Design review of a nanobody against a Pseudomonas PFL_4709 family protein

The target was an integrating conjugative element protein of the PFL_4709 family, from Pseudomonas.

Target sequence: MNIHPLLRLCSPAVLFACLSPCLAETWVITDSAHPVDVSADTRLIHLDRLDQLEVALFENLPPDPAQALAAFGEIMSAEVSANISRAHQDIVDAWSLGISRIPAVVVDRQYVVYGDPNLERALDRIGRFRSAAR

Starting nanobody, numbered sequentially along its chain: QVQLVESGGGLVQPGGSLRLSCAASGFISSIKVTGWYRQAPGKQRELVARFYSSGRTKYADSVKGRFTISGDNAKNTVYLQMNSLKPEDTAVYYCNAYDLSRGPGYRLSVYWGQGTQVTVSS

Structure prediction before any mutation:
């Protein structure tokens, strides 16, 4: 059965697809000094990104402080503001999980491996732990 | 508010060295950039060196290789080591800080120290 939004909202086929392992949520929480290669389906959080974005604002400002004050409003575009807001939310989200070390690999906001820069190995360790805990 | 206090200026012969210090106090958690500016008599104030909270630095071309800016985050202090001083380096040196505070939108504030005189003369 092909799923079509206008015909059925919650068909059995759609529900089974939504329950598949593709709904697993993977976050990597790290910084620029601890690079981790990630796949496209992984949320990469760089805890230093907010500071880096804020510092970069000054690379785009005139060196004279009075001119910098005058130019600041133009440089704080909606796009720049949105990027900064996302970076701030990343820090809040990491803090909310209680992340204490980096790099950290987190699955389903419940399972954490610290100190492994290899994403696939960290995921394998989490998978083995979850299987053993059953 | 932020307060900046410079020290270390003085009279020195050409080829000599000085180390300037800028100690920050007050609410400093949102300071992102600090630096040194100088103003010679009859001239506009110019950037000498910047220190970013990331650890990055920037220098005016006229001082590259002779001056070094560094920071000590534990002491909230920024230093300017000035070597191979020339008469052209004679100026009042000002410490500066950019405060980038969050609220509804960002607010950029600029703080200055009172300045310290550096005189390079035989």
């Amino acid at each position: 059965m092909n799923i079509h939004p206008l015909l059925r909202l919650c068909s059995p086929a759609v529900l089974f697809a939504c329950l598949s392992p593709c709904l697993a949520e993977t976050w990597v929480i790290t910084d620029s000094a601890h690079p981790v290669d990630v796949s496209a389906d992984t949320r990469l959080i760089h805890l230093d990104r907010l500071d880096q974005l804020e510092v970069a604002l000054f690379e785009n400002l005139p060196p004279d402080p009075a001119q910098a004050l005058a130019a600041f409003g133009e440089i704080m575009s909606a796009e720049v503001s949105a990027n900064i807001s996302r970076a701030h939310q990343d820090i809040v989200d990491a803090w909310s999980l209680g992340i204490s070390r980096i790099p950290a690999v987190v699955v389903d906001r419940q399972y954490v491996v610290y100190g492994d820069p290899n994403l696939e190995r960290a995921l394998d360790r989490i998978g083995r732990f979850r299987s053993a805990a059953r | 508010q932020v307060q900046l206090v410079e020290s270390g200026g003085g009279l020195v012969q050409p080829g000599g060295s000085l180390r300037l210090s800028c100690a920050a106090s007050g609410f400093i958690s949102s300071i992102k950039v600090t630096g040194w500016y100088r103003q010679a008599p009859g001239k506009q104030r110019e950037l000498v060196a910047r220190f970013y909270s990331s650890g990055r630095t920037k220098y005016a071309d006229s001082v590259k290789g002779r001056f070094t800016i560094s920071g000590d985050n534990a002491k909230n202090t920024v230093y300017l080591q000035m070597n191979s001083l020339k008469p052209e380096d004679t100026a009042v040196y000002y410490c500066n800080a950019y405060d980038l505070s969050r609220g509804p939108g960002y607010r950029l504030s600029v703080y200055w120290g009172q300045g310290t005189q550096v005189t390079v003369s035989s």

All structures and outcomes below were computed from predicted complexes, assessed at the binding interface, and none was measured.

Round 1. The S53D+L100R variant, modelled with the target, appeared to bind more weakly than the starting design and was dropped. Binder Leu100 in CDR3 had rested against target Glu54, Phe58 and Phe72, while Ser53 in CDR2 had grazed target Asp51 and Val55. The variant could not be placed reliably. A charge among phenylalanines or an acid beside target Asp51 could each be unfavorable, but their effects were not separated.

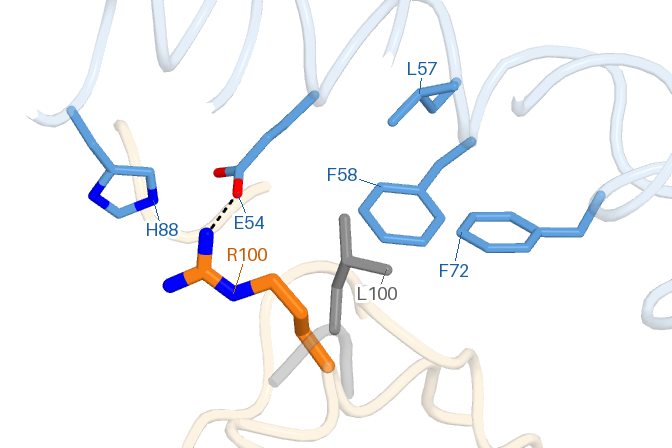
L100R, with the old side chain in gray, the new one in orange, and target Glu54, Leu57, Phe58, Phe72 and His88 in blue. These views use one predicted model apiece and draw its polar contacts as dashes; only those that persist from model to model count as bonds in the text.

Round 2. Introduced into the starting design, S53G produced no net change in predicted binding and was not kept. Glycine gave up the marginal contacts of binder Ser53 with target Asp51 and Val55, suggesting that the serine contributed little in this pose.

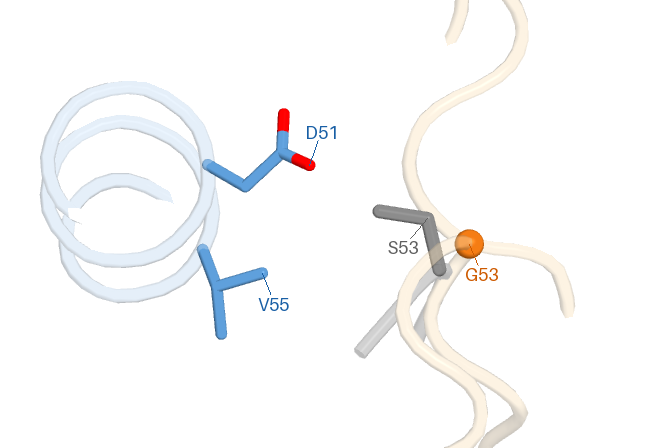
S53G beside target Asp51 and Val55.

Round 3. Between the starting design and its V33S variant, neither was clearly the better predicted binder, so valine stayed. Binder Val33 in CDR1 had leaned on target Phe58. Serine made no lasting contact, but binder Tyr52 now reached that ring, possibly making up the loss.

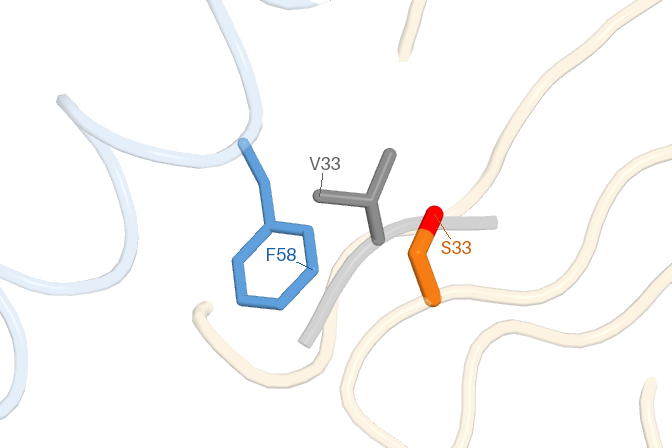
V33S beside target Phe58.

Round 4. The S54H variant, modelled in the complex, seemed a stronger binder and became the best design so far. Binder Ser54 in CDR2 had only brushed target Asp51 and Val55, whereas the larger, polar histidine sat against Asp51. Binder Arg56 also reached target Val55, and binder Tyr106 exchanged target Glu54 for Ser81 and Ser85. Together these gains may have outweighed the lost salt bridge between binder Lys32 and target Asp51.

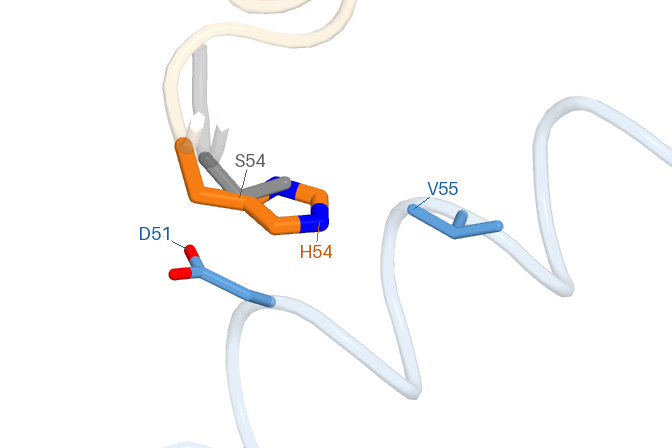
S54H near target Asp51 and Val55, with the old binder laid onto the new pose.

Round 5. Introduced into the best design so far, Y98H produced a large loss in predicted binding and was discarded. Binder Tyr98 in CDR3 had lain against target Phe58, and with histidine no dependable pose emerged. The smaller, more polar ring was probably a poor partner for this hydrophobic patch.

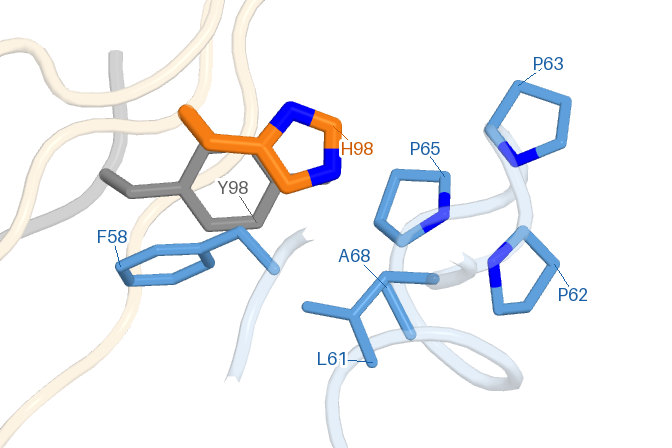
Y98H among target Phe58, Leu61, Pro62, Pro63, Pro65 and Ala68.

Round 6. Of the best design so far and its K32R variant, the former was by far the better predicted binder and was retained. Binder Lys32 in CDR1 had contacted target Glu54, but the arginine variant had no well-defined placement. Since both side chains are positive, the shape of the broad guanidinium group may have been the difficulty.

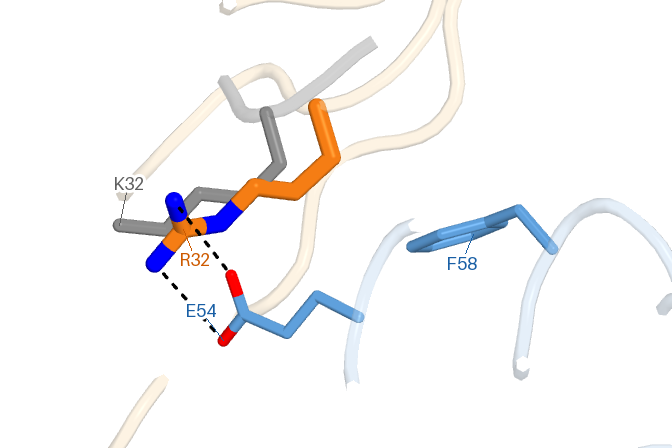
K32R beside target Glu54 and Phe58.

Round 7. The modelled L100H+L108A variant appeared to be a much weaker binder and was dropped. Both CDR3 leucines had touched target Phe72, and binder Leu108 had also covered target Phe58 and Leu69. No reliable pose remained. Making one leucine polar and shortening the other probably undermined the hydrophobic center of the interface, although neither mutation could be blamed alone.

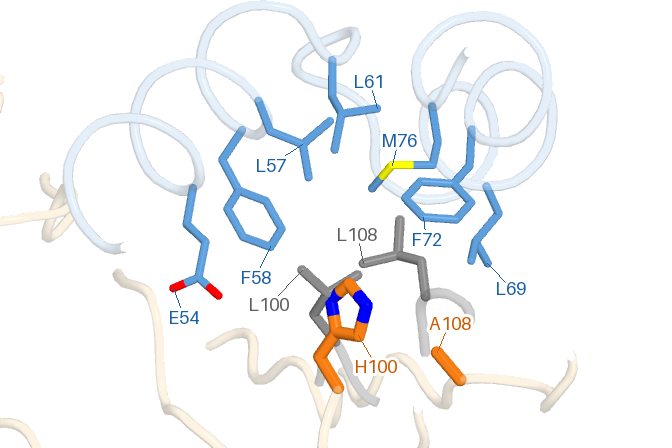
L100H+L108A laid onto the earlier design's pose, near target residues including Phe58, Leu69 and Phe72.

Round 8. Placed in the best design so far, K32Y left predicted binding about the same and was not adopted. Tyrosine only skimmed target Glu54, but the pose shifted and binder Ile31, Tyr52 and Ser53 engaged that glutamate. Binder Tyr37 lost target Pro63 and Pro65, and binder His54 lost target Asp51. With tyrosine tolerated and arginine not, neither charge nor bulk alone explained this position.

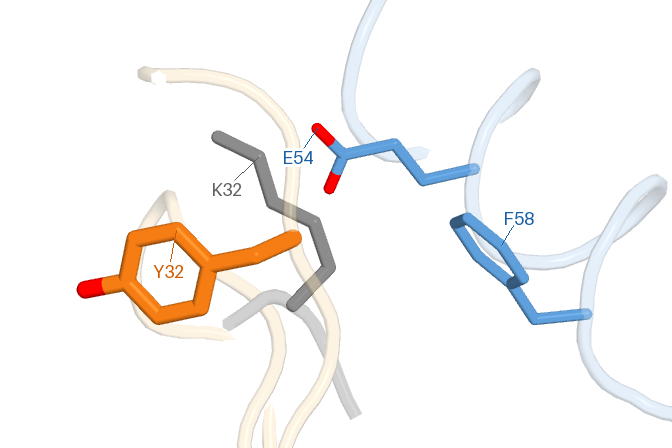
K32Y beside target Glu54 and Phe58.

Round 9. Between the best design so far and the I31L+H54S variant, predicted binding favored the former, which stayed. Binder Ile31 in CDR1 had made no persistent contact, while binder His54 had met target Asp51. The variant's placement was uncertain. A cost for removing the histidine would agree with round 4, but I31L may also have contributed.

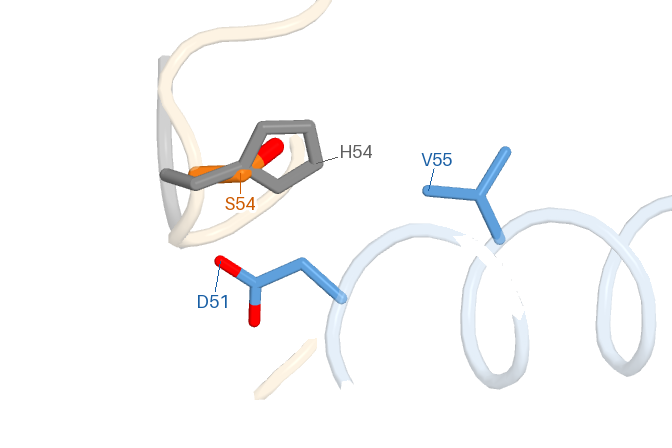
H54S laid onto the earlier design's pose, near target Asp51 and Val55.

Round 10. The Y52L variant, modelled with the target, seemed to bind more strongly and was carried forward, joining S54H. Binder Tyr52 in CDR2 had rested on target Val55, whereas leucine lay against target Glu59 in a shifted pose. Binder Arg50 also met that glutamate, and binder Lys32 regained its salt bridge to target Asp51. Binder Val33 left target Phe58, and binder Tyr37 kept only a packing contact with target Pro63. The smaller side chain may have let the nanobody settle better against the acidic helix.

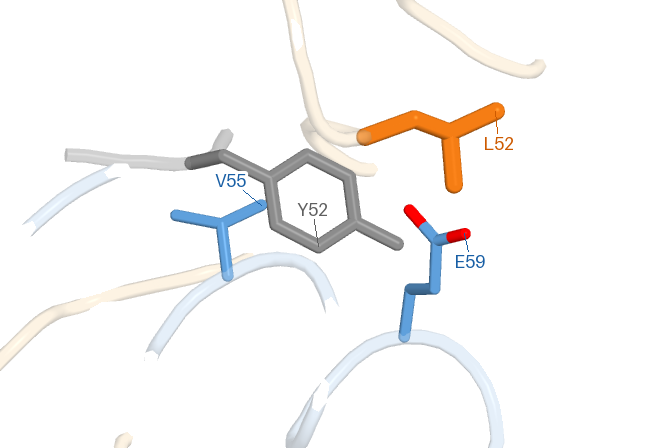
Y52L near target Val55 and Glu59, with the old binder laid onto the new pose.

Round 11. Added to the best design so far, V33L made no net difference to predicted binding and was left out. Neither side chain held a contact with the target in this pose, so the extra carbon presumably had nothing to engage.

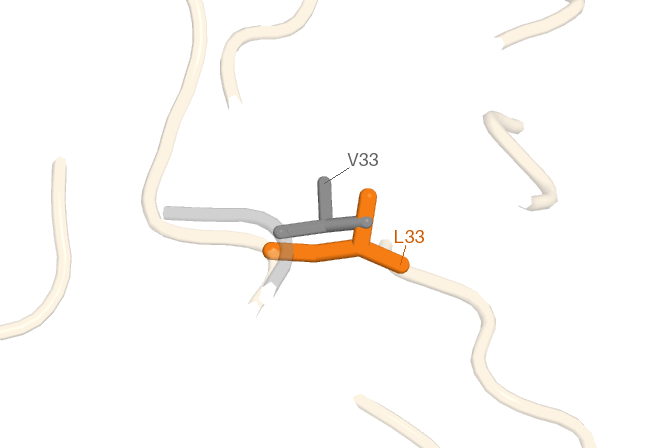
V33L, with no target residue close enough to be drawn.

Round 12. Of the best design so far and the R102Y+Y106I variant, the variant was the better predicted binder, and both CDR3 mutations were kept. Binder Arg102 had engaged only target His88, while tyrosine lay against target Leu50, Ile84 and His88 and hydrogen-bonded to Glu54. Binder Ile106 preserved the contacts with target Met76 and Ile84 but gave up Ser81 and Ser85. Binder Leu100 traded target Met76 and Ile84 for Glu54. Better nonpolar coverage plausibly helped, though the credit belonged to the pair.

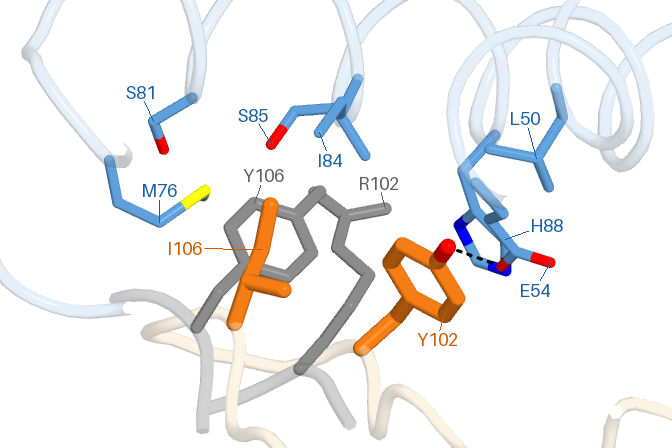
R102Y+Y106I among target Leu50, Glu54, Met76, Ser81, Ile84, Ser85 and His88.

Round 13. In the modelled complex, the I106T variant appeared to bind far more weakly, so isoleucine stayed. Threonine still touched target Met76 and formed hydrogen bonds to Ser81, but lost Ile84. Binder Lys32 also parted from target Asp51 and Val55. Both tyrosine and isoleucine had reached target Ile84, suggesting that nonpolar reach mattered more here than added hydrogen bonds.

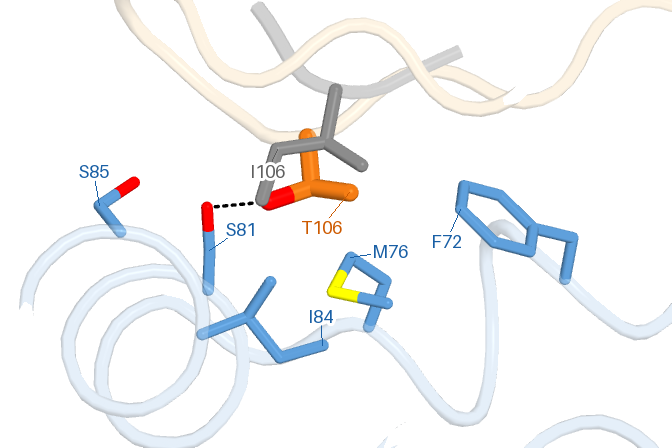
I106T among target Phe72, Met76, Ser81, Ile84 and Ser85.

Round 14. Introduced into the best design so far, K32R+K58R lowered predicted binding and was dropped. Binder Lys32 had formed salt bridges with target Asp51 and Glu54 and touched Val55 and Phe58, of which arginine kept only Phe58. In CDR2, Lys58 had made no lasting contact, and its replacement scarcely reached target Pro63. Binder Arg50, Leu52 and Ser53 each lost a contact with target Glu59. The missing salt bridges offered a plausible cause, but this round did not isolate it.

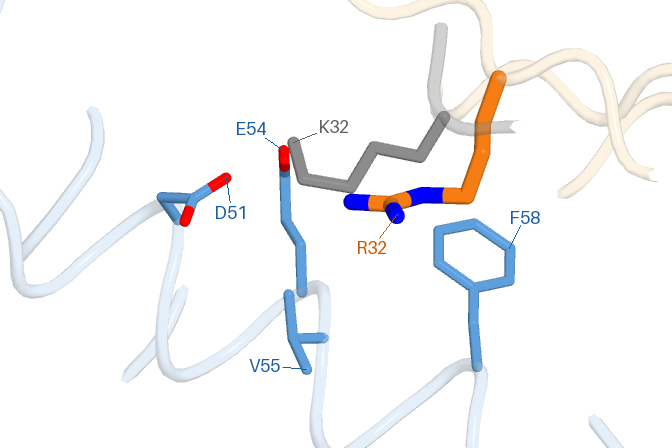
K32R among target Asp51, Glu54, Val55 and Phe58.

Round 15. Between the best design so far and the R56E+Y98F variant, neither was predicted to bind clearly better, and the pair was not kept. In CDR2, Glu56 replaced a salt bridge to target Glu59 with a nearby like charge. Binder Phe98 kept target Phe58, lost Leu61 and the hydrogen bond to the Pro62 backbone, and gained Pro65 and Ala68. New hydrophobic contacts may have offset the repulsion, or both effects may have been small.

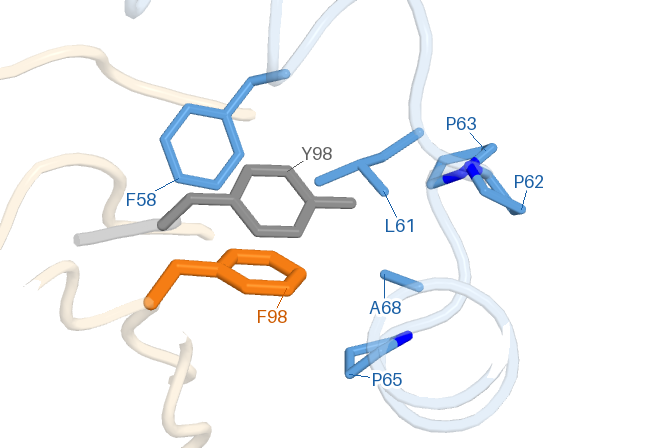
Y98F among target Phe58, Leu61, Pro62, Pro63, Pro65 and Ala68.

Round 16. The V33L+R56S variant, modelled with the target, seemed a weaker binder and was set aside. Binder Leu33 now reached target Phe58, but binder Ser56 hardly met target Glu59, and the salt bridge was gone. Binder Arg50 also lost that glutamate. Suspicion fell on R56S because V33L had been neutral in an earlier design, although round 15 showed that the bridge could be lost without a net cost.

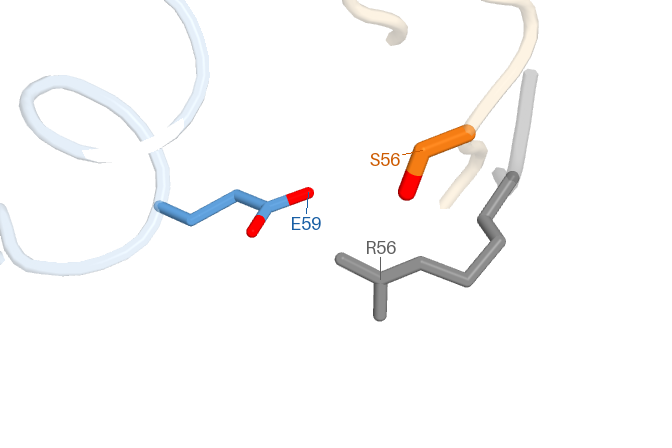
R56S near target Glu59, with the old binder laid onto the new pose.

Round 17. Introduced alone into the best design so far, K58R produced a loss in predicted binding and was not kept. Neither side chain contacted the target consistently. Binder Lys32 lost target Asp51 and Val55, while binder Val33 and Tyr37 gained contacts. Much the same rearrangement had accompanied the neutral round 15, so the contacts did not explain this loss. The result also meant that K32R could not take sole blame for round 14.

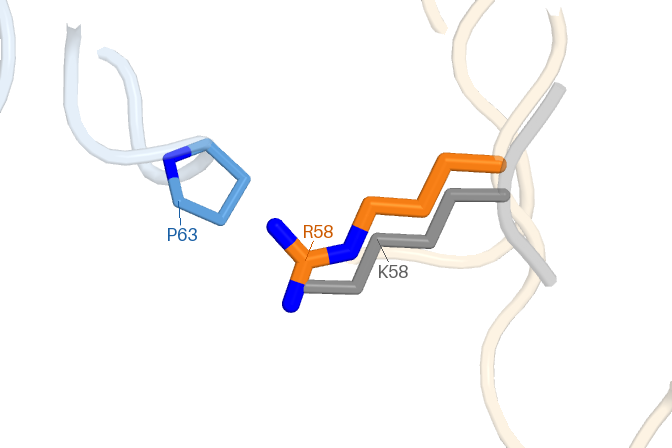
K58R near target Pro63, with the old binder laid onto the new pose.

The best design overall came from round 12 and carried Y52L+S54H+R102Y+Y106I. It was predicted to bind far better than the starting nanobody, with moderate confidence in the modelled interface.

Final sequence: QVQLVESGGGLVQPGGSLRLSCAASGFISSIKVTGWYRQAPGKQRELVARFLSHGRTKYADSVKGRFTISGDNAKNTVYLQMNSLKPEDTAVYYCNAYDLSYGPGIRLSVYWGQGTQVTVSS

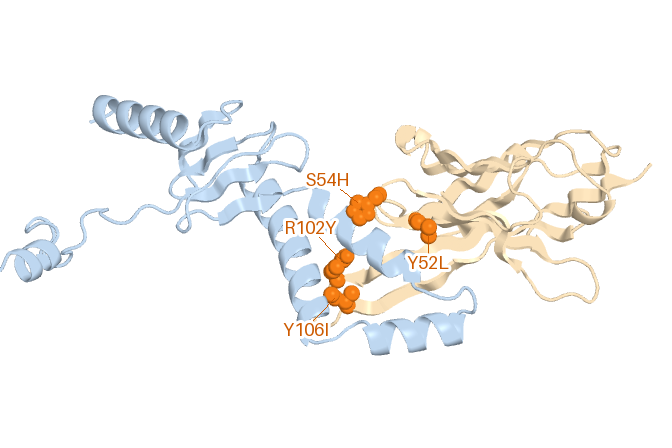
The final complex, with the target in pale blue, the binder in pale orange and the Y52L+S54H+R102Y+Y106I side chains as orange spheres.

The predictions favored a hydrophobic CDR3 spread across the target's nonpolar face. Binder Leu100 and Leu108 covered target Phe58 and Phe72, supported by a six-membered aromatic ring at binder position 98. Binder Tyr102 and Ile106 together extended this cover to target Leu50, Met76, Ile84 and His88, while binder Tyr37, Val110 and Trp112 lay along target Pro63 and Pro65.

Along the acidic helix, the predictions favored binder Lys32 bridging target Asp51 and Glu54, with binder Arg50, Leu52, Ser53 and Arg56 gathered around target Glu59. Binder His54 helped when introduced, although it was not among the final contacts. The changes to avoid were small or polar replacements among binder positions 98, 100, 106 and 108, and the seemingly conservative exchange of lysine for arginine at binder positions 32 and 58.